Substitutions in a nanobody designed against MoaD

The starting design was a 112-residue nanobody (VHH) that had no reliably predicted position on its target, the molybdopterin synthase subunit MoaD from Methanothrix. All structures and binding outcomes described here came from computation, and none was measured.

Target sequence, possibly a single domain of the protein: MRVVVRSFARFREVVGEEAAFDLPEGSTLADLLEEVASAHPGLERVLSELEGAGGIGVTVLLNRRGADPSDLRRTVLEEGDEVAILPPFSGG

Starting nanobody sequence: EVQLVESGGGLVQAGGSLRLSCVASGITDDIEFVAWYRQPPGNERDWVATIFDDAGLYADSVKGRFTVSRDNAKNTLYLQMNSLEPEDTATYYCWDFDHYIWGQGTLVTVSS

A model of the two together, with the target as the first chain:
């Protein structure tokens, strides 16, 4: 199945604004994020820099809706899904 | 270089409304991914609202009362604040996620 990843801010510089990924059917949102990190080694550096400011280094949206970090391994993707990778909004 | 300038702050009674503006200058692109943050006196900056891809996301404390919007022709982000409460008193900042720059801020004071 094919999913589209849209990346914003610092993630756009590493992953690109928009990239397509081909995944096995039944793949989860967590599986996708692992594939993105594997394909783009610079992603770990950006995540580390954002985590240094406290908290989780990424906000993930599935079809423009927030994904609960505790549900990433349970969130099954479908053909044509759009996943957005954003920096965290909360912080301090 | 890129600059963000907030305006529209001021003194308002509880229950009132204000509209804040954040104007971007010195950029060659439209402002695409910008957020509003606020810093109450003596506290950390807190996230308020973000606009991306023409969708708005909101902190729970402001949901239903605040609306973020964008006018690409003017390179301006707006924050419409309704039903203001004294707890909304803060200096409000806009943040550009692509250029990693803050504005100077605009003070909002909500009196009871």
């Amino acid at each position: 199945m094919r999913v589209v990843v849209r990346s914003f801010a610092r993630f756009r510089e590493v992953v690109g604004e928009e990239a397509a990924f081909d995944l096995p059917e039944g793949s989860t949102l967590a599986d996708l994020l692992e594939e993105v990190a594997s394909a783009h080694p610079g992603l770990e550096r950006v995540l580390s820099e954002l985590e240094g400011a406290g908290g989780i280094g990424v906000t993930v949206l599935l079809n423009r809706r927030g994904a609960d970090p505790s549900d990433l391994r349970r969130t099954v993707l479908e053909e044509g899904d759009e996943v957005a990778i954003l920096p965290p909004f909360s912080g301090g | 270089e890129v600059q963000l300038v907030e305006s529209g702050g001021g003194l308002v009674q509880a229950g009132g409304s204000l509209r804040l503006s954040c104007v971007a200058s010195g950029i060659t692109d439209d402002i695409e991914f910008v957020a509003w943050y606020r810093q109450p006196p003596g506290n950390e900056r807190d996230w308020v609202a973000t606009i991306f891809d023409d969708a708005g996301l909101y902190a729970d404390s402001v949901k239903g009362r605040f609306t973020v919007s964008r006018d690409n022709a003017k390179n301006t982000l707006y924050l419409q604040m309704n039903s203001l409460e004294p707890e909304d008193t803060a200096t409000y900042y806009c943040w550009d996620f692509d250029h990693y720059i803050w504005g100077q801020g605009t003070l909002v004071t909500v009196s009871s």

Residues are numbered sequentially along each chain, without an antibody numbering scheme. Each candidate was built from the best design so far and compared with it, and the starting design was the first to fill that role.

Under D98Y, in the binder's CDR3, predicted affinity moved downward. The substitution exchanged a short, negatively charged side chain for a large aromatic one. Neither version could be placed on the target with confidence, so no particular contact accounted for the decline, and the starting design was kept.

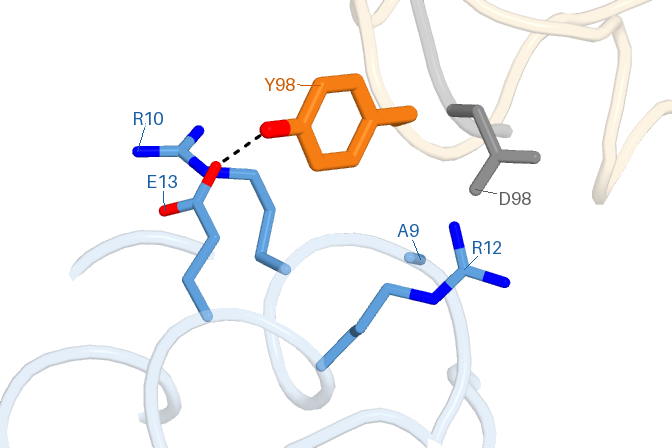
D98Y is shown near target Ala9, Arg10, Arg12 and Glu13, with the old side chain in gray, the new one in orange and the target's residues in blue. Only one of the repeated predictions is pictured each time, with dashes for its possible hydrogen bonds; the description keeps to bonds found in a majority of the models.

Compared with the best design so far, D53F was predicted to bind worse. It removed a carboxylate from CDR2 and introduced a hydrophobic ring, which generally needs a nonpolar surface to lie against. The pose remained uncertain, leaving it unknown whether the ring had such a partner. Binder Asp53 was retained.

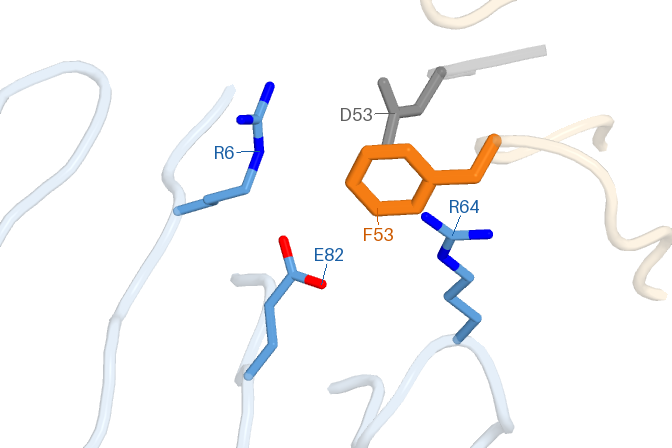
The D53F substitution is shown with target Arg6, Arg64 and Glu82.

F33Y+L57T, applied to the starting design, yielded a looser binder in the prediction. The CDR1 ring gained a hydroxyl, while a CDR2 leucine became a smaller, more polar threonine. With no dependable pose and both substitutions made together, neither could be singled out as the cause, and both were dropped.

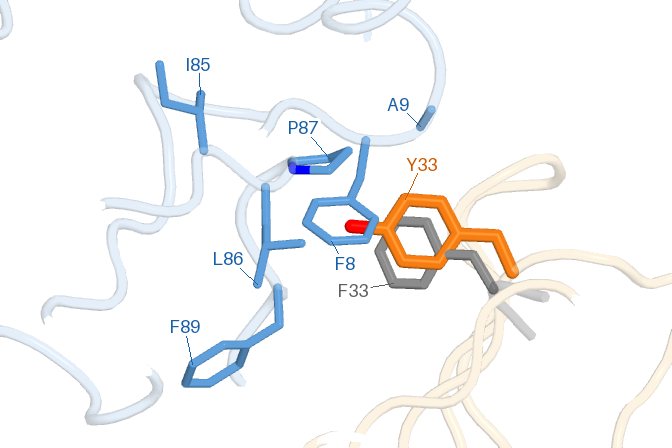
F33Y is shown among target Phe8, Ala9, Ile85, Leu86, Pro87 and Phe89.

With D98L installed, the binder was expected to be inferior. Leucine is close to aspartate in size and branching, so this candidate mainly traded charge for hydrophobicity in CDR3. Like tyrosine before it, leucine left the binding position unresolved, and it was discarded.

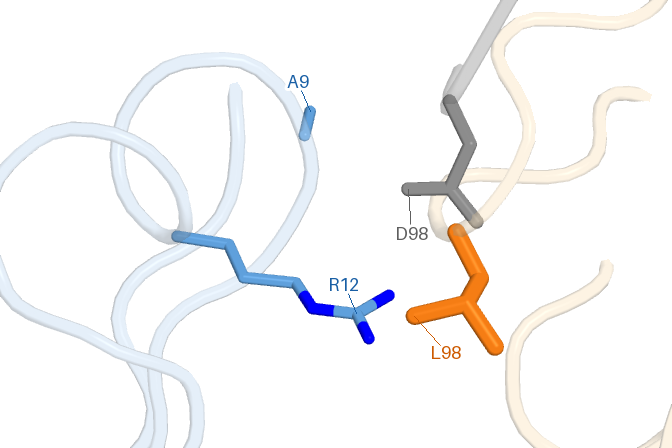
D98L is shown beside target Ala9 and Arg12.

Under F33A, computed affinity fell. The substitution cut the aromatic side chain in CDR1 back to a methyl group, a change that can relieve crowding but also gives up most of the surface available for packing. There was no trustworthy pose in which to weigh those effects, and binder Phe33 stayed.

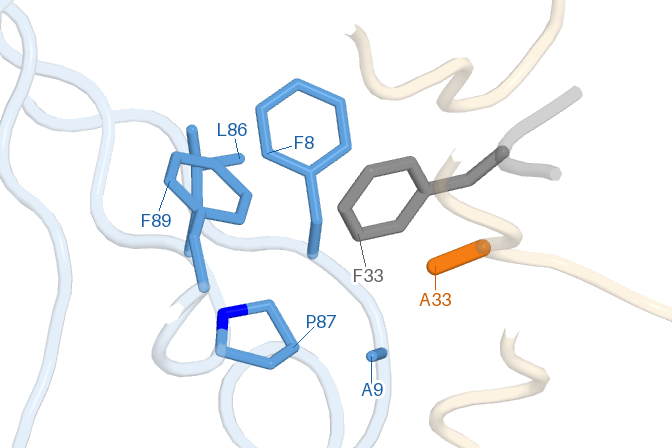
F33A is shown with target Phe8, Ala9, Leu86, Pro87 and Phe89.

Relative to the best design so far, T50I was a worse binder by prediction. Isoleucine kept the beta-branched shape of the CDR2 threonine but was larger and lacked its hydroxyl. The placement was doubtful with either residue, so the contacts offered no explanation. The substitution was not carried forward.

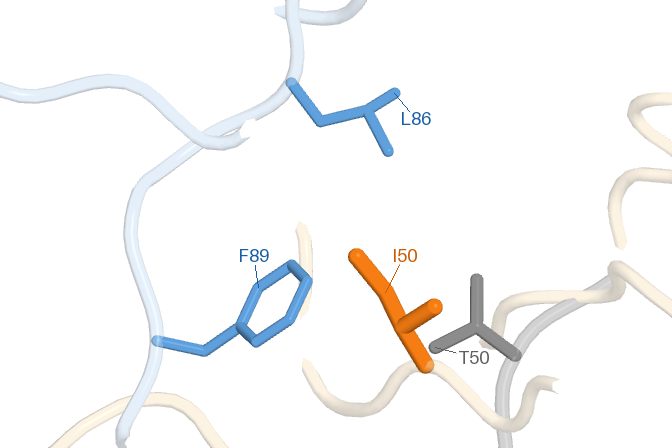
The T50I substitution is shown near target Leu86 and Phe89.

Applying D53H+D98E gave a binder modelled as looser. A CDR2 aspartate became a largely neutral histidine, and a CDR3 aspartate was lengthened by a methylene group while keeping its charge. The candidate still had no settled pose, and the effects of the two substitutions could not be separated. Both aspartates remained.

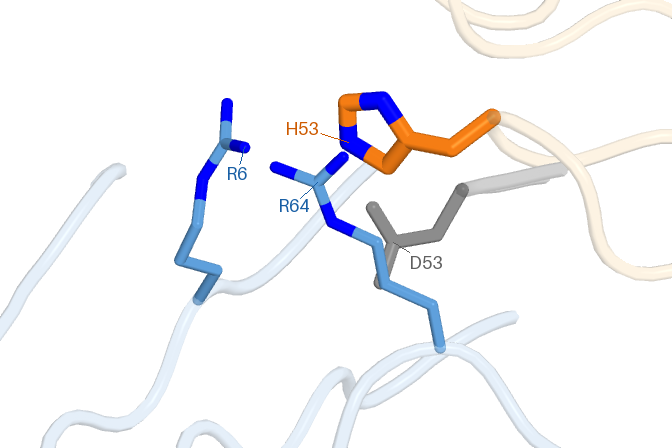
D53H is shown with target Arg6 and Arg64, with the old binder laid onto the new pose.

With T50Y in place, the nanobody was predicted to be an inferior binder. Tyrosine restored the hydroxyl that isoleucine had lacked at this CDR2 position, though at the end of a much bulkier side chain. The failure of both larger residues hinted at a size limit, but no reliable pose was available to confirm one. Binder Thr50 was kept.

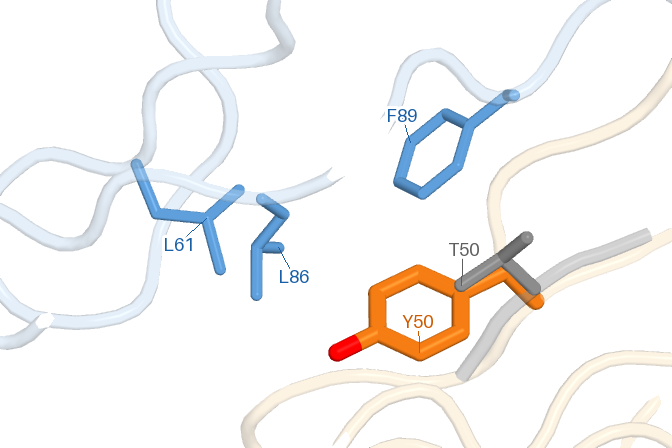
T50Y is shown with target Leu61, Leu86 and Phe89, with the old binder laid onto the new pose.

Under A55S+F97Q, expected affinity moved downward. Both substitutions increased polarity, adding a hydroxyl in CDR2 and replacing a CDR3 aromatic ring with a flexible amide side chain. The position on the target stayed uncertain, so the loss could not be traced to either site, and the pair was set aside.

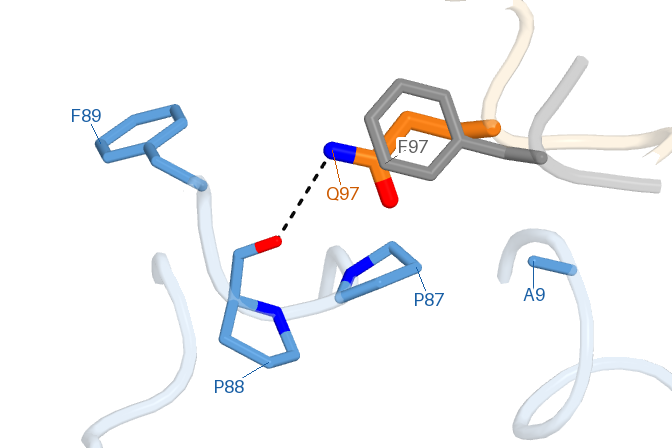
F97Q is shown near target Ala9, Pro87, Pro88 and Phe89.

Against the best design so far, D98S was computed to bind worse. Serine kept this CDR3 position small and polar while removing its charge. Aromatic, aliphatic and small polar replacements had now each fallen short of aspartate, which suggested that the carboxylate was useful, although this candidate also lacked a credible pose. The starting design still stood.

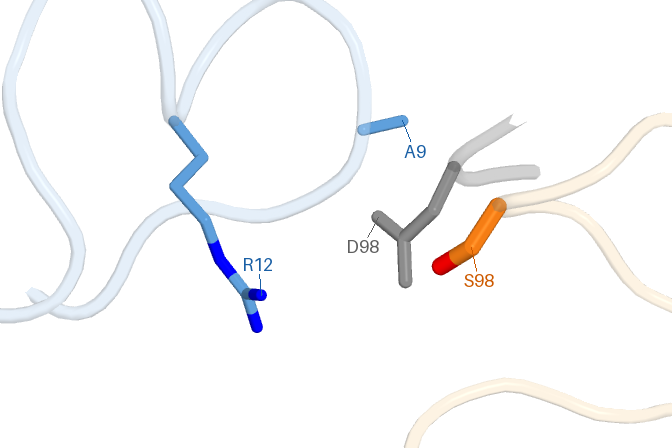
The D98S substitution is shown beside target Ala9 and Arg12.

Y100E, applied to the starting design, yielded a tighter predicted binder. Whereas the design with Tyr100 in CDR3 had no dependable placement, this one settled onto the target, with Glu100 just grazing target Arg10 in a helix. A negative charge plausibly suited the neighborhood of that positive side chain, but the contact was marginal and no salt bridge was seen, so it explained the gain only in part. This candidate became the best design so far.

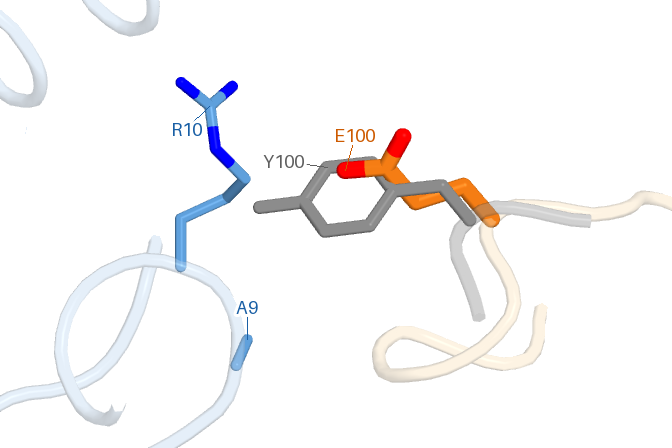
Y100E is shown with target Ala9 and Arg10.

With F33V+F52V installed, the binder was predicted to be far superior. In CDR1, Phe33 had lain against target Phe8, Ala9, Leu86, Pro87 and Phe89, whereas Val33 met only Phe8 and Leu86. In CDR2, Phe52 had contacted target Phe8 and Leu61, and Val52 now contacted Phe8 and Leu86. Both valines thus converged on the same hydrophobic patch of the target's strands. Elsewhere, binder Glu32 came to rest against target Phe8, and binder Asp53 lost a salt bridge with target Arg64.

One reading was that compact, branched side chains fitted this patch better than the two bulky rings had. The earlier result with F33A cautioned against assuming that smaller was always better, although it came from a different background. Neither valine was tested alone, so the credit belonged to the pair, and both were carried forward.

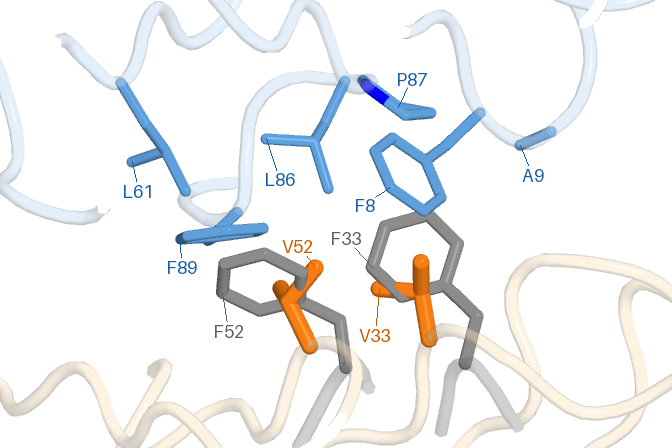
F33V+F52V is shown with target Phe8, Ala9, Leu61, Leu86, Pro87 and Phe89.

Under T50Y, now made in the design carrying Glu100 and both valines, predicted affinity dropped sharply. Binder Thr50 had sat against Phe89 in a target loop, and with tyrosine there the nanobody could no longer be placed reliably. The large ring probably did not fit the space beside Phe89, an inference consistent with the earlier results for isoleucine and tyrosine. Threonine was retained.

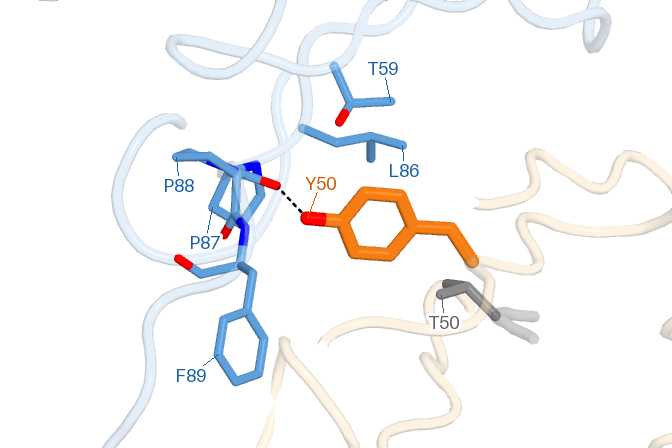
T50Y is shown with target Thr59, Leu86, Pro87, Pro88 and Phe89.

Compared with the best design so far, F97H+E100R was predicted to bind far worse. In CDR3, Phe97 had packed against target Pro87 and Phe89, and Glu100 had lightly brushed target Arg10. After the substitutions, no convincing pose remained. Histidine offered a smaller, more polar ring to a nonpolar surface, and arginine brought a positive charge toward another arginine. Either could have been responsible, and neither was kept.

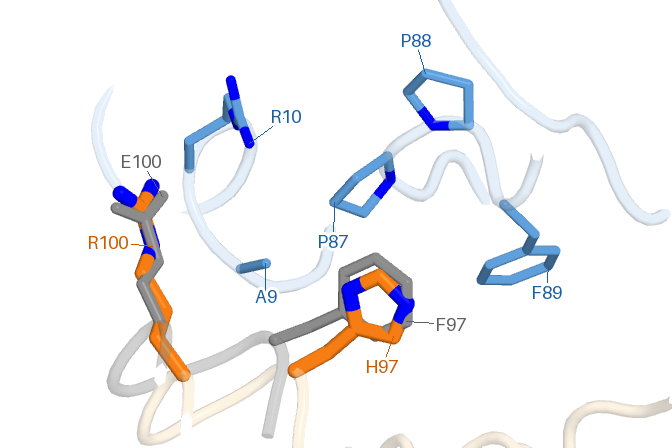
F97H+E100R is shown with target Ala9, Arg10, Pro87, Pro88 and Phe89.

Applying A55V produced a binder computed to be tighter. Ala55 in CDR2 had only just reached Arg64 in a target loop, whereas Val55 packed against it. Although arginine ends in a charged group, its hydrocarbon stem can support nonpolar contact, and valine's added methyl groups probably made use of that surface. This candidate became the best design so far.

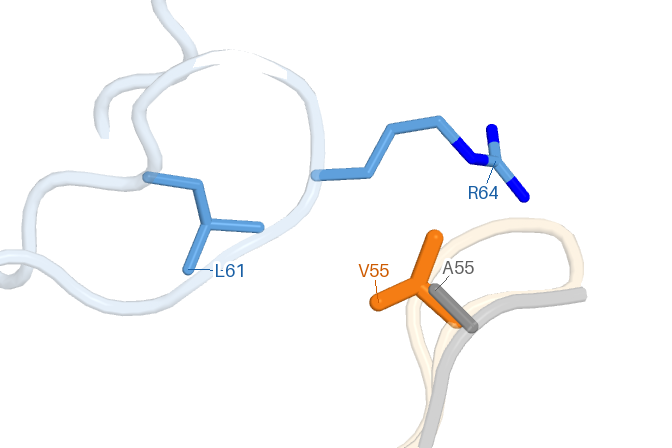
The A55V substitution is shown with target Leu61 and Arg64.

With E100Y installed, restoring the original CDR3 residue, the binder was expected to be far inferior. Tyr100 lay against target Arg10, which Glu100 had scarcely reached, so fuller contact accompanied a poorer outcome. Together with the earlier gain from Y100E and the loss in the candidate containing Arg100, this suggested that negative charge mattered more here than packing. Glutamate stayed.

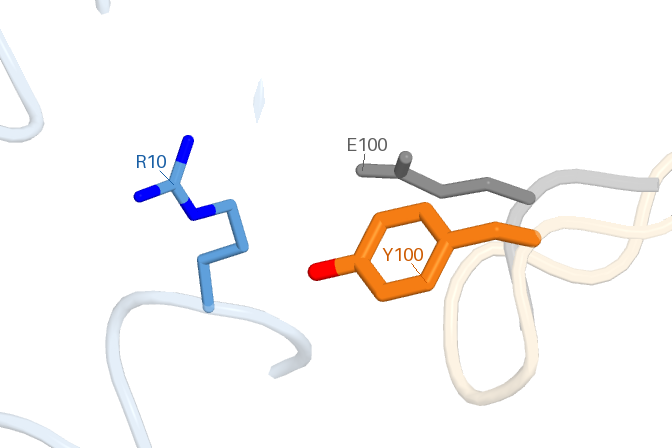
E100Y is shown beside target Arg10.

Under V33L+T50F, modelled affinity fell steeply. Binder Val33 in CDR1 had contacted target Phe8 and Leu86, and binder Thr50 in CDR2 had contacted target Phe89, but with both enlarged the pose became uncertain. Crowding was a likely cause. Phenylalanine at position 50 resembled the unsuccessful tyrosine and might have sufficed to cause the loss, so leucine at position 33 could not be judged separately. Both substitutions were discarded.

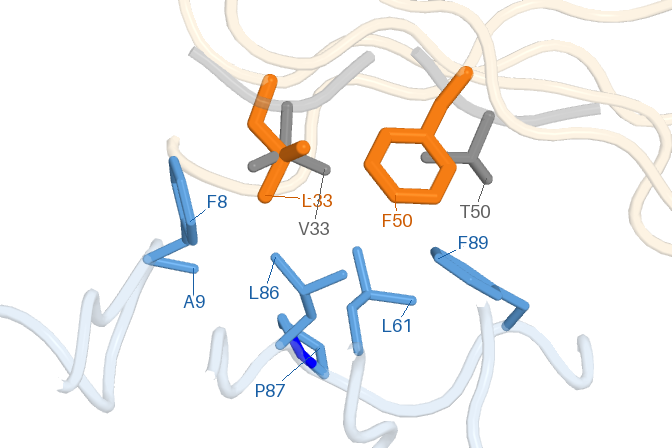
V33L+T50F is shown among target Phe8, Ala9, Leu61, Leu86, Pro87 and Phe89.

Against the best design so far, D98L was a far worse binder by prediction. Asp98 in CDR3 had made only glancing contact with target Ala9, and Leu98 packed against it, so the added contact did not explain the decline. The lost carboxylate may have complemented the positive charge of nearby target Arg10 and Arg12. Charge alone might not have been enough, since glutamate had also fared worse here, though only in combination with D53H. Aspartate was retained.

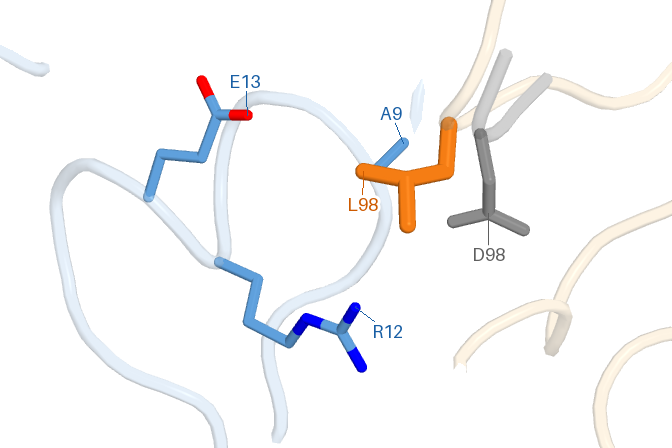
D98L is shown with target Ala9, Arg12 and Glu13.

The best design overall carried F33V+F52V+A55V+Y100E. It was predicted to bind far better than the starting design, and its interface was modelled with confidence.

Final nanobody sequence: EVQLVESGGGLVQAGGSLRLSCVASGITDDIEVVAWYRQPPGNERDWVATIVDDVGLYADSVKGRFTVSRDNAKNTLYLQMNSLEPEDTATYYCWDFDHEIWGQGTLVTVSS

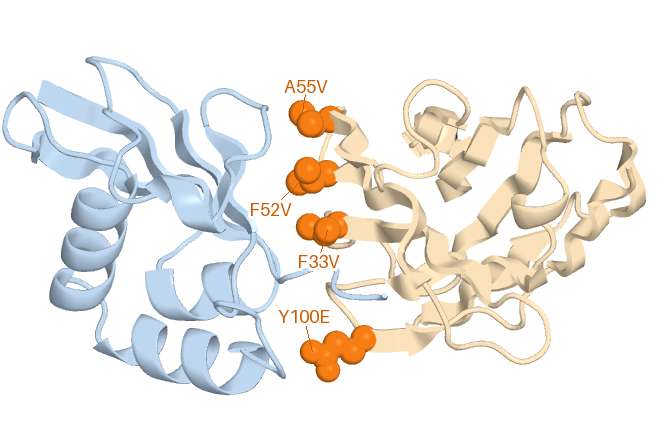
The whole final complex is shown with the target in pale blue, the binder in pale orange and the side chains that differ from the start as orange spheres.

The predictions favored a binder that covered the target's hydrophobic surface with side chains of well-matched size. Binder Val33 and Val52, compact and nonpolar, shared target Phe8 and Leu86. Target Phe89 was surrounded by binder Trp47 from the framework, Thr50, Leu57 and Phe97, while framework Tyr37 formed a hydrogen bond to its backbone. Binder Leu57 also contacted target Leu61, and Phe97 lay against target Pro87. The results supported a small residue at position 50 and a modest hydrophobic one at position 55, against target Arg64. Support for leucine at 57 and phenylalanine at 97 was less direct, because each was replaced only alongside another substitution.

Around this surface, the predictions favored acidic side chains facing the target's arginines. In the final model, binder Glu32 formed a salt bridge with target Arg12, Asp53 with Arg6, and Asp54 with Arg64. Glu32 also rested on target Phe8, but its closeness to the like charge of target Glu17 was a possible liability. Binder Asp98 and Glu100 were preferred despite making little direct contact. The predictions argued against enlarging position 50, returning to the pair of aromatic rings at 33 and 52, or giving up the acids at 53, 98 and 100 for hydrophobic or aromatic side chains, even where the replacement touched more of the target.